# Designing a minibinder for a Flavobacteriales restriction endonuclease

The target is a restriction endonuclease from Flavobacteriales, possibly a single domain of it.

Target sequence: MIQTIENPETVKELLESIVTHLENRGYENIKADHPDYETPTKFIQQNDESELIPDVTARRNGSKYYFEIAQKTDKKDELVSKWKLLATMAHIKNSQFKVFVPHGSMQFTRRILKQNNIDAGVVSI

Starting binder: DNERFTLTEYRVEDDDDQDKIAVIVIPFNPNDPLVLAFESEEDFEEGKRRAEELIERRERERQ

Folding the sequences together gives this model.
Amino acid sequence: MIQTIENPETVKELLESIVTHLENRGYENIKADHPDYETPTKFIQQNDESELIPDVTARRNGSKYYFEIAQKTDKKDELVSKWKLLATMAHIKNSQFKVFVPHGSMQFTRRILKQNNIDAGVVSI
Amino acid sequence: DNERFTLTEYRVEDDDDQDKIAVIVIPFNPNDPLVLAFESEEDFEEGKRRAEELIERRERERQ
């Protein structure tokens, strides 16, 4: 079998696993940046109106939580800014920012979080 | 590569409550940007003023 095939169905399976994980832990109102889900609330950059959209949001006990799916990227500055913003928002909301980490991305994720002082929970998936 | 530091302002599109939240991002270090969040316009205005002063000081120190 030929390895190294990027598969859109794998991304959808991953998202379904994440949603199930959250539902089992009492999260409600789950939104995701994917066509099959309601879009999470956006952050609007004021000078050019560009949009920053969390991968997943959900509510538990009246608090809003932010989640991201770790994927390796060449655009680390954009990723770091996004994750630091989401971690800051979670802190203000008295909730948490958490990162779901697929196999093979854990070292990348830990490096980003440590080097940039990002307060995040990590969930292996 | 030592161009002026920029300040980026975000506003939350919040459909779940009435609180207005503004966020400032300043990439003094692109790998560890400064992120500040404010729950009122008054705090935001003061915070932005102080952030701009900090930017000006950091720009002077780079010369």

All structures and binding changes here are computed from modelled interfaces, not measured.

## Round 1: Thr8→Leu, Tyr10→Asn, Glu13→His, Asn31→Lys

How do these substitutions change affinity relative to the reference, our best design so far, which for now is the starting binder?

Prediction: They probably lower it sharply. The model cannot place the variant reliably. In the reference, Tyr10 on the binder's first strand lies against the target's Phe43, Gln45, Leu52 and Leu85. Small, polar asparagine would cover that largely hydrophobic patch poorly, though the other substitutions may contribute.

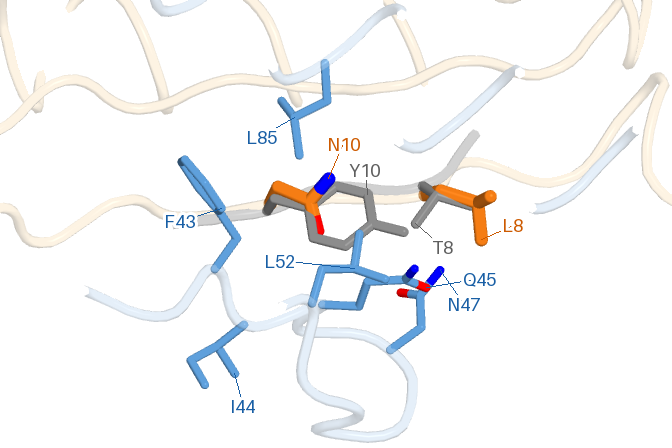
Tyr10→Asn and Thr8→Leu near target Phe43, Gln45 and Leu85, with old side chains gray, new ones orange and target residues blue. Dashes in these pictures mark polar contacts in a single prediction; the description keeps to bonds found in a majority of the models.

## Round 2: Thr8→Val, Arg11→Ile

Would swapping the reference for this variant improve our hit?

Prediction: No, a large setback. No dependable binding arrangement emerges. Binder Thr8 touches the target's Gln45, while Arg11 touches its Gln46 and pairs backbones with its Ile44. Both replacements suit strands, so the trouble may be lost polarity beside the glutamines.

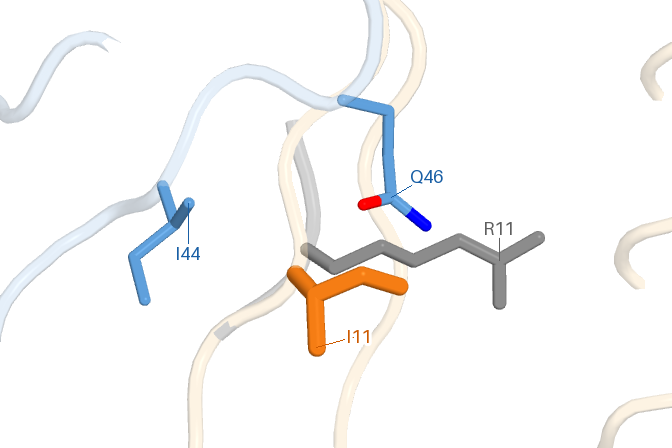
Arg11→Ile beside target Ile44 and Gln46.

## Round 3: Thr8→Gln, Tyr10→Val, Ile21→Leu, Ala37→Arg

Were the binder to carry these substitutions, how would it fare?

Prediction: Likely far worse than the reference. Its placement is uncertain. Valine has much less reach than Tyr10, and arginine brings bulk and charge where Ala37, on the binder's third strand, meets the target's Ile92. Either could hurt.

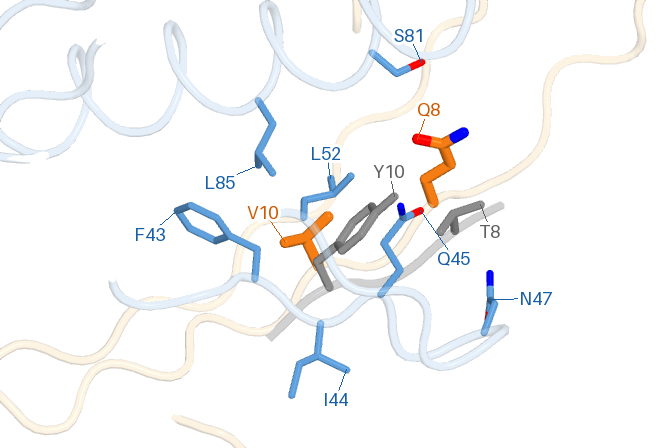
Tyr10→Val and Thr8→Gln near target Phe43, Gln45 and Leu52.

## Round 4: Glu9→Asp, Glu39→Gln

What is the effect on how well the binder recognises the target?

Prediction: Recognition suffers. Despite such conservative changes, the complex is no longer modelled convincingly. Binder Glu9 pairs backbones with target Gln46, and the loop residue Glu39 touches target Ile92, but these contacts do not explain the decline.

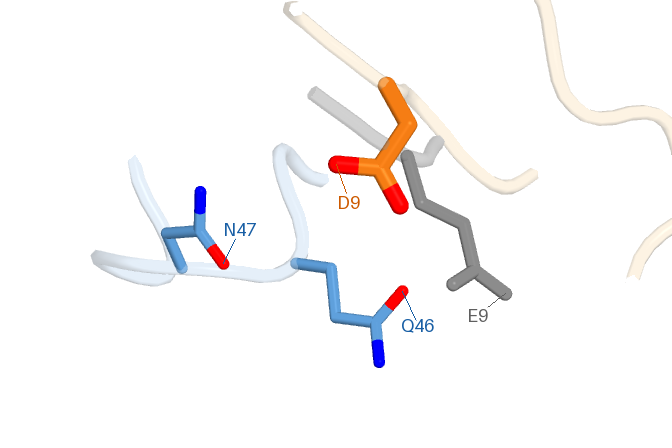
Glu9→Asp beside target Gln46 and Asn47.

## Round 5: Glu9→Lys, Arg11→Gln, Glu13→Lys, Asp14→Met

What happens to affinity when these enter the binder?

Prediction: Affinity falls steeply. The model settles on no clear complex. Binder residues 9, 11 and 13 pair backbones with the target's Gln46, Ile44 and Lys42, joining the two proteins strand to strand. Removing three acids and adding two lysines may suit this lysine-bearing surface badly.

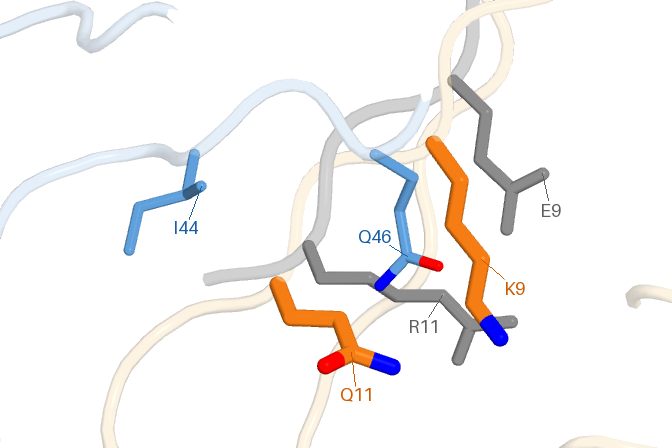
Arg11→Gln and Glu9→Lys beside target Ile44 and Gln46.

## Round 6: Tyr10→Phe, Val12→Thr

Is this pair beneficial, detrimental or neutral?

Prediction: Strongly detrimental. The binder's position becomes unreliable. Both original residues touch the target's Phe43. Phenylalanine keeps the ring, whereas threonine puts a hydroxyl into a nonpolar contact, making it the likelier, though unproven, cause.

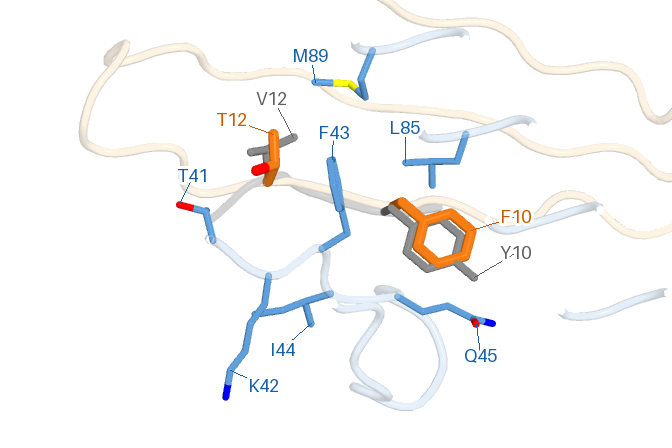
Tyr10→Phe and Val12→Thr around target Phe43, Leu85 and Met89.

## Round 7: Tyr10→Phe, Pro27→Arg, Asn31→His, Pro33→Val

How does this set change affinity for the target?

Prediction: It probably raises it greatly. All four are carried forward in a new reference. Phe10 keeps the tyrosine's contacts and adds target Ile44, which strengthens the suspicion against threonine in the previous round.

In the binder's loop, Asn31 only grazed the target, but His31 rests against target Gln115 and hydrogen-bonds to Asn116. Val33 trades proline's contact with target Val80 for contact and a backbone hydrogen bond with Lys84. Arg27, on the second strand, just reaches target Asp77 and Ser81.

Binder Val35 also gains target Leu85, while Asp32 loses its salt bridge to target Lys84 and Glu39 loosens from Ile92. Removing two prolines may help the strands settle, but no substitution can take the credit alone.

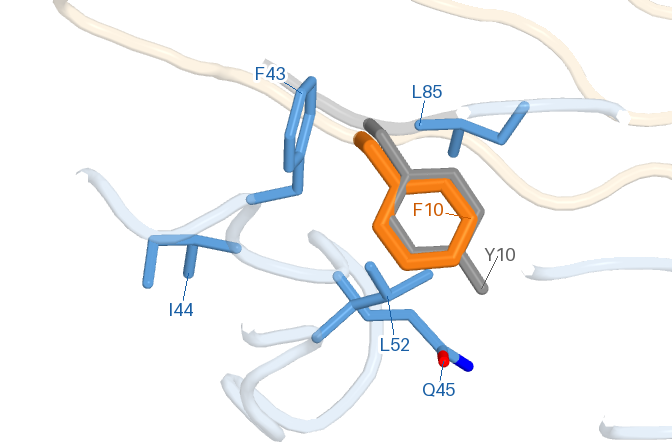
Tyr10→Phe among target Phe43, Ile44, Gln45, Leu52 and Leu85.

## Round 8: Glu9→Asp, Pro30→Lys

Would this variant be an improvement on the new reference?

Prediction: No, it is a lateral change. We keep the reference. Asp9 preserves the backbone bond to target Gln46, while Lys30 only brushes the target's Asp77, which proline touched more firmly. Elsewhere, new hydrogen bonds to target Thr41 and Lys42 may offset losses at Lys31, Lys84 and Met89.

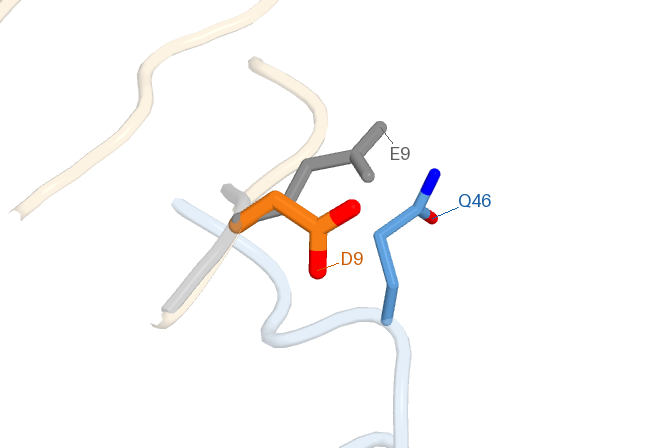
Glu9→Asp beside target Gln46.

## Round 9: Arg11→Pro, Asp16→Asn

How would a binder carrying this pair fare?

Prediction: Likely much worse than the reference. No trustworthy complex appears. Proline lacks an amide hydrogen, so it probably disrupts the pairing with target Ile44. Asparagine also removes the charge that lets the binder's loop residue Asp16 form a salt bridge with target Lys31.

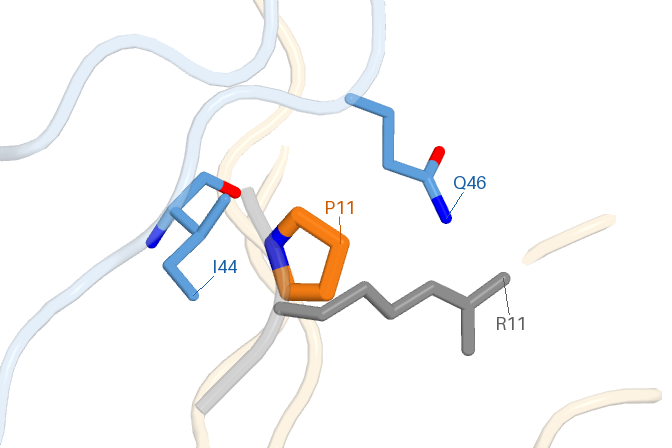
Arg11→Pro beside target Ile44 and Gln46.

## Round 10: Glu13→Tyr, Asp14→Leu

How do these two substitutions affect recognition?

Prediction: Recognition suffers badly. The model cannot position the binder with confidence. Glu13 now only skims the target's Thr41, but Asp14 forms salt bridges with its Lys64 and Lys93. Leucine cannot replace those, which plausibly explains much of the loss.

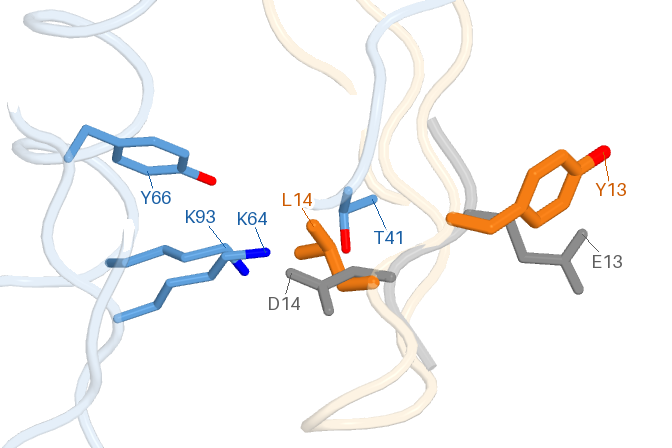
Asp14→Leu and Glu13→Tyr near target Thr41, Lys64 and Lys93.

## Round 11: Asp19→Leu, Val33→His, Val35→Ala, Ala37→Leu

What happens to affinity when these four are introduced?

Prediction: Affinity falls sharply. The binding arrangement is left unresolved. The binder's Val33, Val35 and Ala37 line the target helix running from Lys84 to Ile92, and reshaping all three may spoil the fit. Leucine at 19 also removes the charge paired with target Lys93.

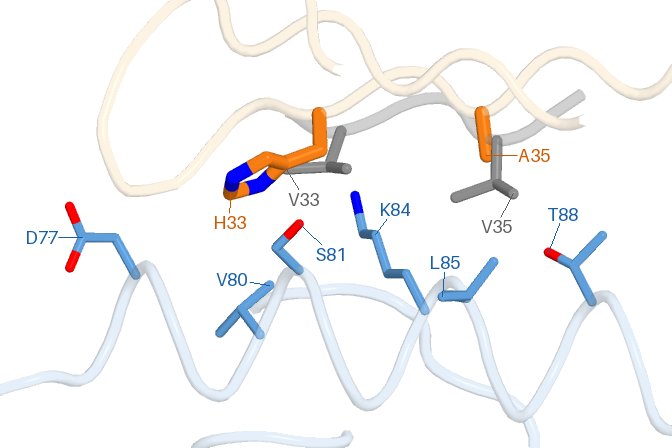
Val33→His and Val35→Ala near target Lys84, Leu85 and Thr88.

## Round 12: Val23→Leu, Val25→Leu

Which label fits: beneficial, detrimental or neutral?

Prediction: Beneficial. This variant becomes the reference. On the binder's second strand, Val23 touched only target Leu85, whereas Leu23 also reaches Phe43 and Met89. Val25 grazed target Ser81 and Leu85, whereas Leu25 sits firmly against both.

Together, the longer side chains appear to fill spare room at the hydrophobic centre. Binder Val12 also gains target Met89, and Arg27 takes over from Pro30 against target Asp77.

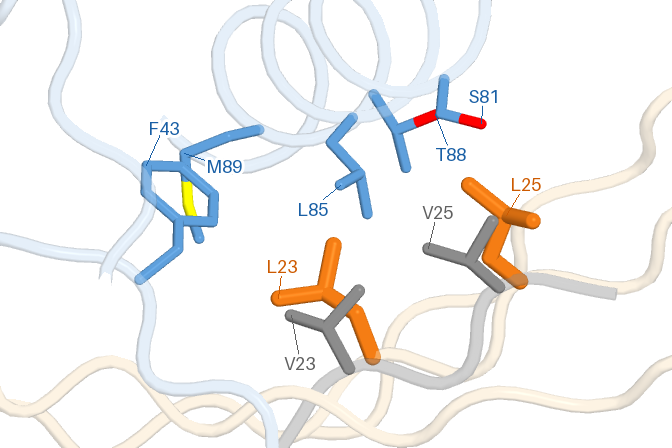
Val23→Leu and Val25→Leu near target Phe43, Ser81, Leu85 and Met89.

## Round 13: Glu9→Lys, Phe10→Gly, Leu23→Ile, Glu39→Lys

What do these substitutions do to affinity?

Prediction: They probably lower it greatly. The model finds no convincing fit. Glycine removes the binder ring that covers target Phe43, Gln45 and Leu85, and may loosen the strand too. The two charge reversals and the reshaped residue 23 could add to the damage.

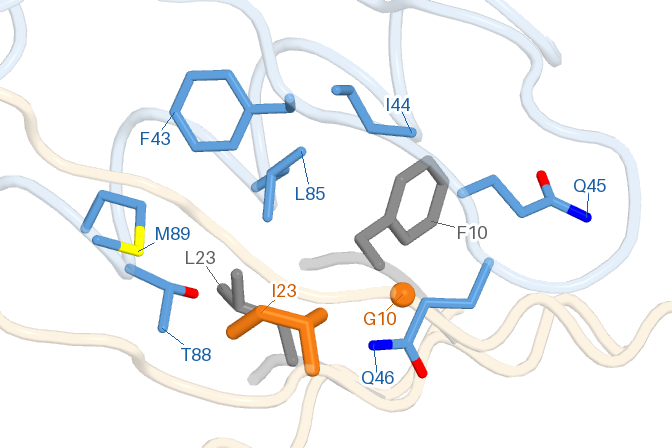
Phe10→Gly and Leu23→Ile around target Phe43, Leu85 and Met89.

## Round 14: Arg27→Phe, His31→Leu, Val33→Tyr, Val35→Pro

Would trading the reference for this variant improve our hit?

Prediction: No, a major setback. Where it would sit is unclear. In the reference, Arg27 forms a salt bridge with target Asp77 and a hydrogen bond with Ser81, while His31 bonds to target Asn116. Their nonpolar replacements cannot make these links, and proline may distort the third strand.

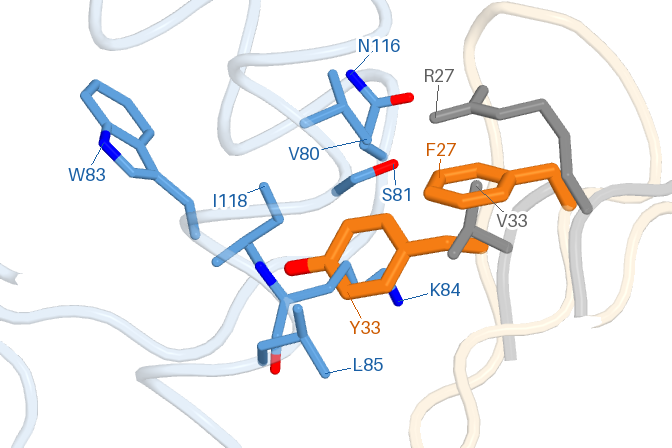
Arg27→Phe and Val33→Tyr near target Ser81, Lys84 and Asn116, with the variant laid onto the earlier design's pose.

## Round 15: Asp19→Ser, Leu23→Ile, Ala37→Leu, Glu39→Asp

Were the binder to carry this set, how would it compare?

Prediction: Likely worse than the reference. Ile23 keeps target Phe43 but loses Leu85 and Met89, suggesting that branching position matters as well as size. Ser19 gives up the salt bridge to target Lys93, and Asp39 makes no lasting contact. Leu37 adds target Thr88 and Met89, apparently without compensating.

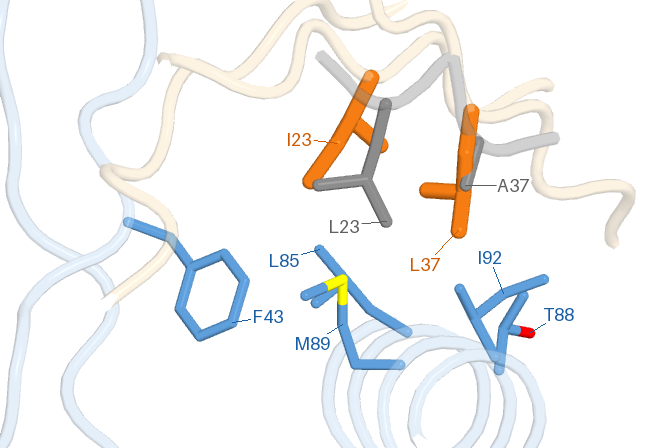
Leu23→Ile and Ala37→Leu near target Phe43, Met89 and Ile92.

## Round 16: Glu13→Ser, Asp14→Ser

How well does the binder recognise the target with these serines?

Prediction: Recognition suffers. Ser13 gains backbone pairing with target Lys42, but Ser14 loses the aspartate's salt bridges to target Lys64 and Lys93. Binder Asp17 also loses its bridges to target Arg59 and Lys93. The charge network seems to matter more than the added pairing.

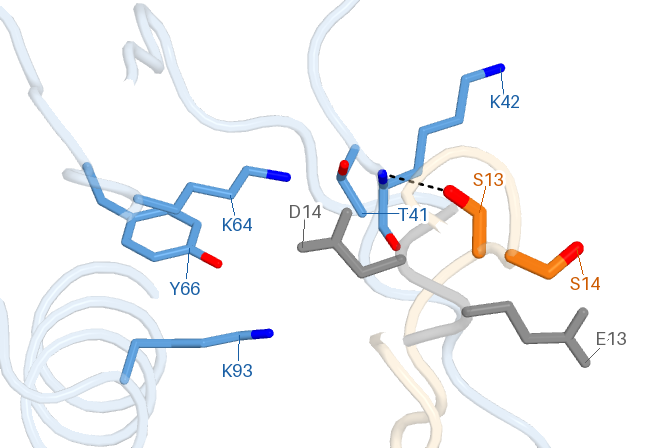
Glu13→Ser and Asp14→Ser near target Lys42, Lys64 and Lys93.

## Round 17: Phe10→Leu, Arg11→Thr, Asp17→Ile, Glu39→Asn

What becomes of affinity with these substitutions?

Prediction: Affinity falls. Leu10 keeps target Gln45 and Leu85 but misses Phe43. Ile17 abandons the salt bridges to target Arg59 and Lys93, although binder Asp16 shifts to take them up, and Asn39 loses a faint contact with target Ile92. These losses seem to outweigh Thr11's new hydrogen bond to target Gln46.

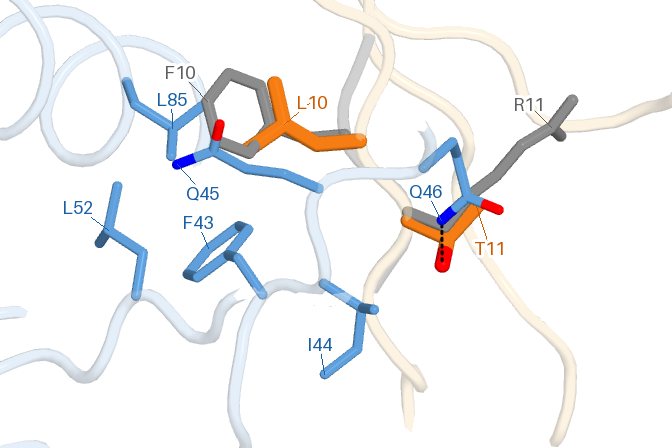
Phe10→Leu and Arg11→Thr near target Phe43, Ile44 and Gln46.

## Round 18: Glu9→Arg, Phe10→Tyr, Ile21→Phe, Leu23→Ala

Should we call this set beneficial, detrimental or neutral?

Prediction: Strongly detrimental. Arg9 keeps its pairing with target Gln46, Tyr10 adds target Leu52, and Phe21 extends from target Met89 to Ile92 and Lys93. Yet Ala23 loses target Phe43 and Met89 and scarcely reaches Leu85. A central cavity is a plausible cause, along with binder Asp19's lost bridge to target Lys93.

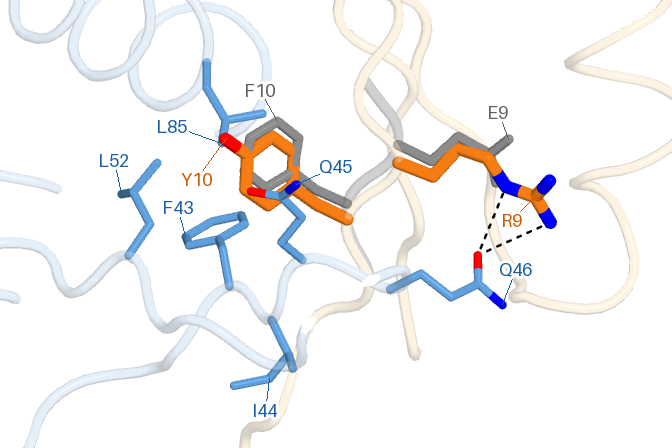
Phe10→Tyr and Glu9→Arg near target Phe43, Gln46 and Leu52.

## Round 19: Thr8→Leu, Glu9→Tyr, Phe10→Gln, Arg27→Gln

How does this combination change affinity?

Prediction: It probably lowers it sharply. The binder has no reliable placement. Glutamine at 10 replaces the ring against target Phe43 and Leu85, and glutamine at 27 cannot form a salt bridge with target Asp77. Both could contribute, as could the changes beside target Gln45 and Gln46.

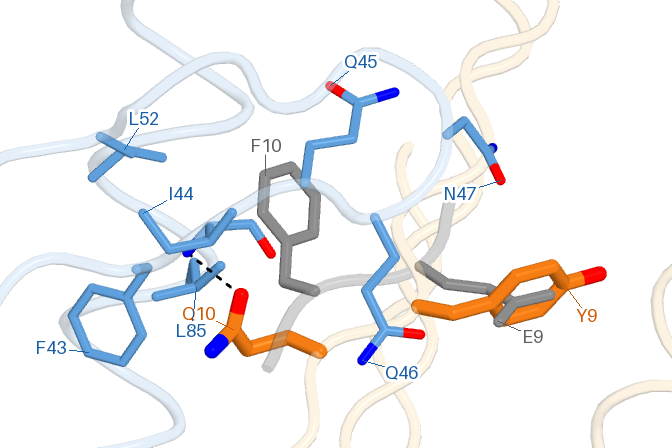
Phe10→Gln and Glu9→Tyr near target Phe43, Gln46 and Leu85.

## The resulting design

The best design comes from round 12 and carries Tyr10→Phe, Val23→Leu, Val25→Leu, Pro27→Arg, Asn31→His and Pro33→Val. Its interface is modelled confidently, and it is predicted to bind far better than the starting binder.

Final binder: DNERFTLTEFRVEDDDDQDKIALILIRFNPHDVLVLAFESEEDFEEGKRRAEELIERRERERQ

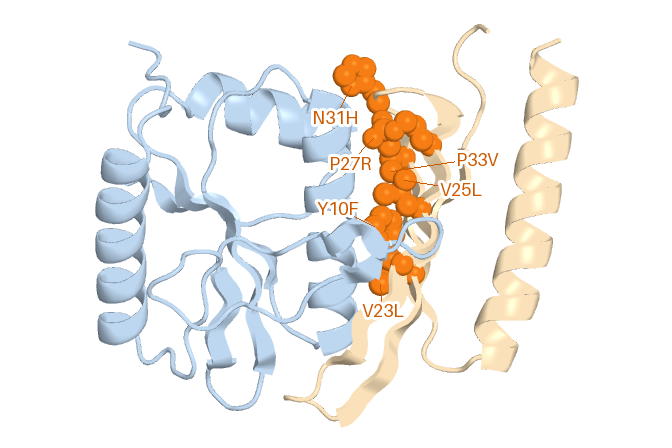
The final complex, with the target pale blue, the binder pale orange and side chains that differ from the start as orange spheres.

## What this target wants

The predictions favor a well-filled hydrophobic centre over the target's Phe43, Leu85 and Met89, with an aromatic ring at binder position 10, valine at 12, isoleucine at 21 and leucines at 23 and 25. Beside it, the binder's Val33, Val35 and Ala37 follow the target helix, while the backbones of residues 9 and 11 pair with target Gln46 and Ile44.

Around that centre, they favor complementary polar groups. Binder aspartates at 14, 16, 17 and 19 face the target's Lys31, Arg59, Lys64 and Lys93. At the other end, binder Arg27 meets target Asp77, and His31 meets target Asn116.

Most substitutions were tested in groups, so individual preferences remain inferences. With that caution, the predictions argue against shrinking residues 10 or 23, putting proline in the contacting strands, or stripping away the acidic cluster and the polar partners at 27 and 31.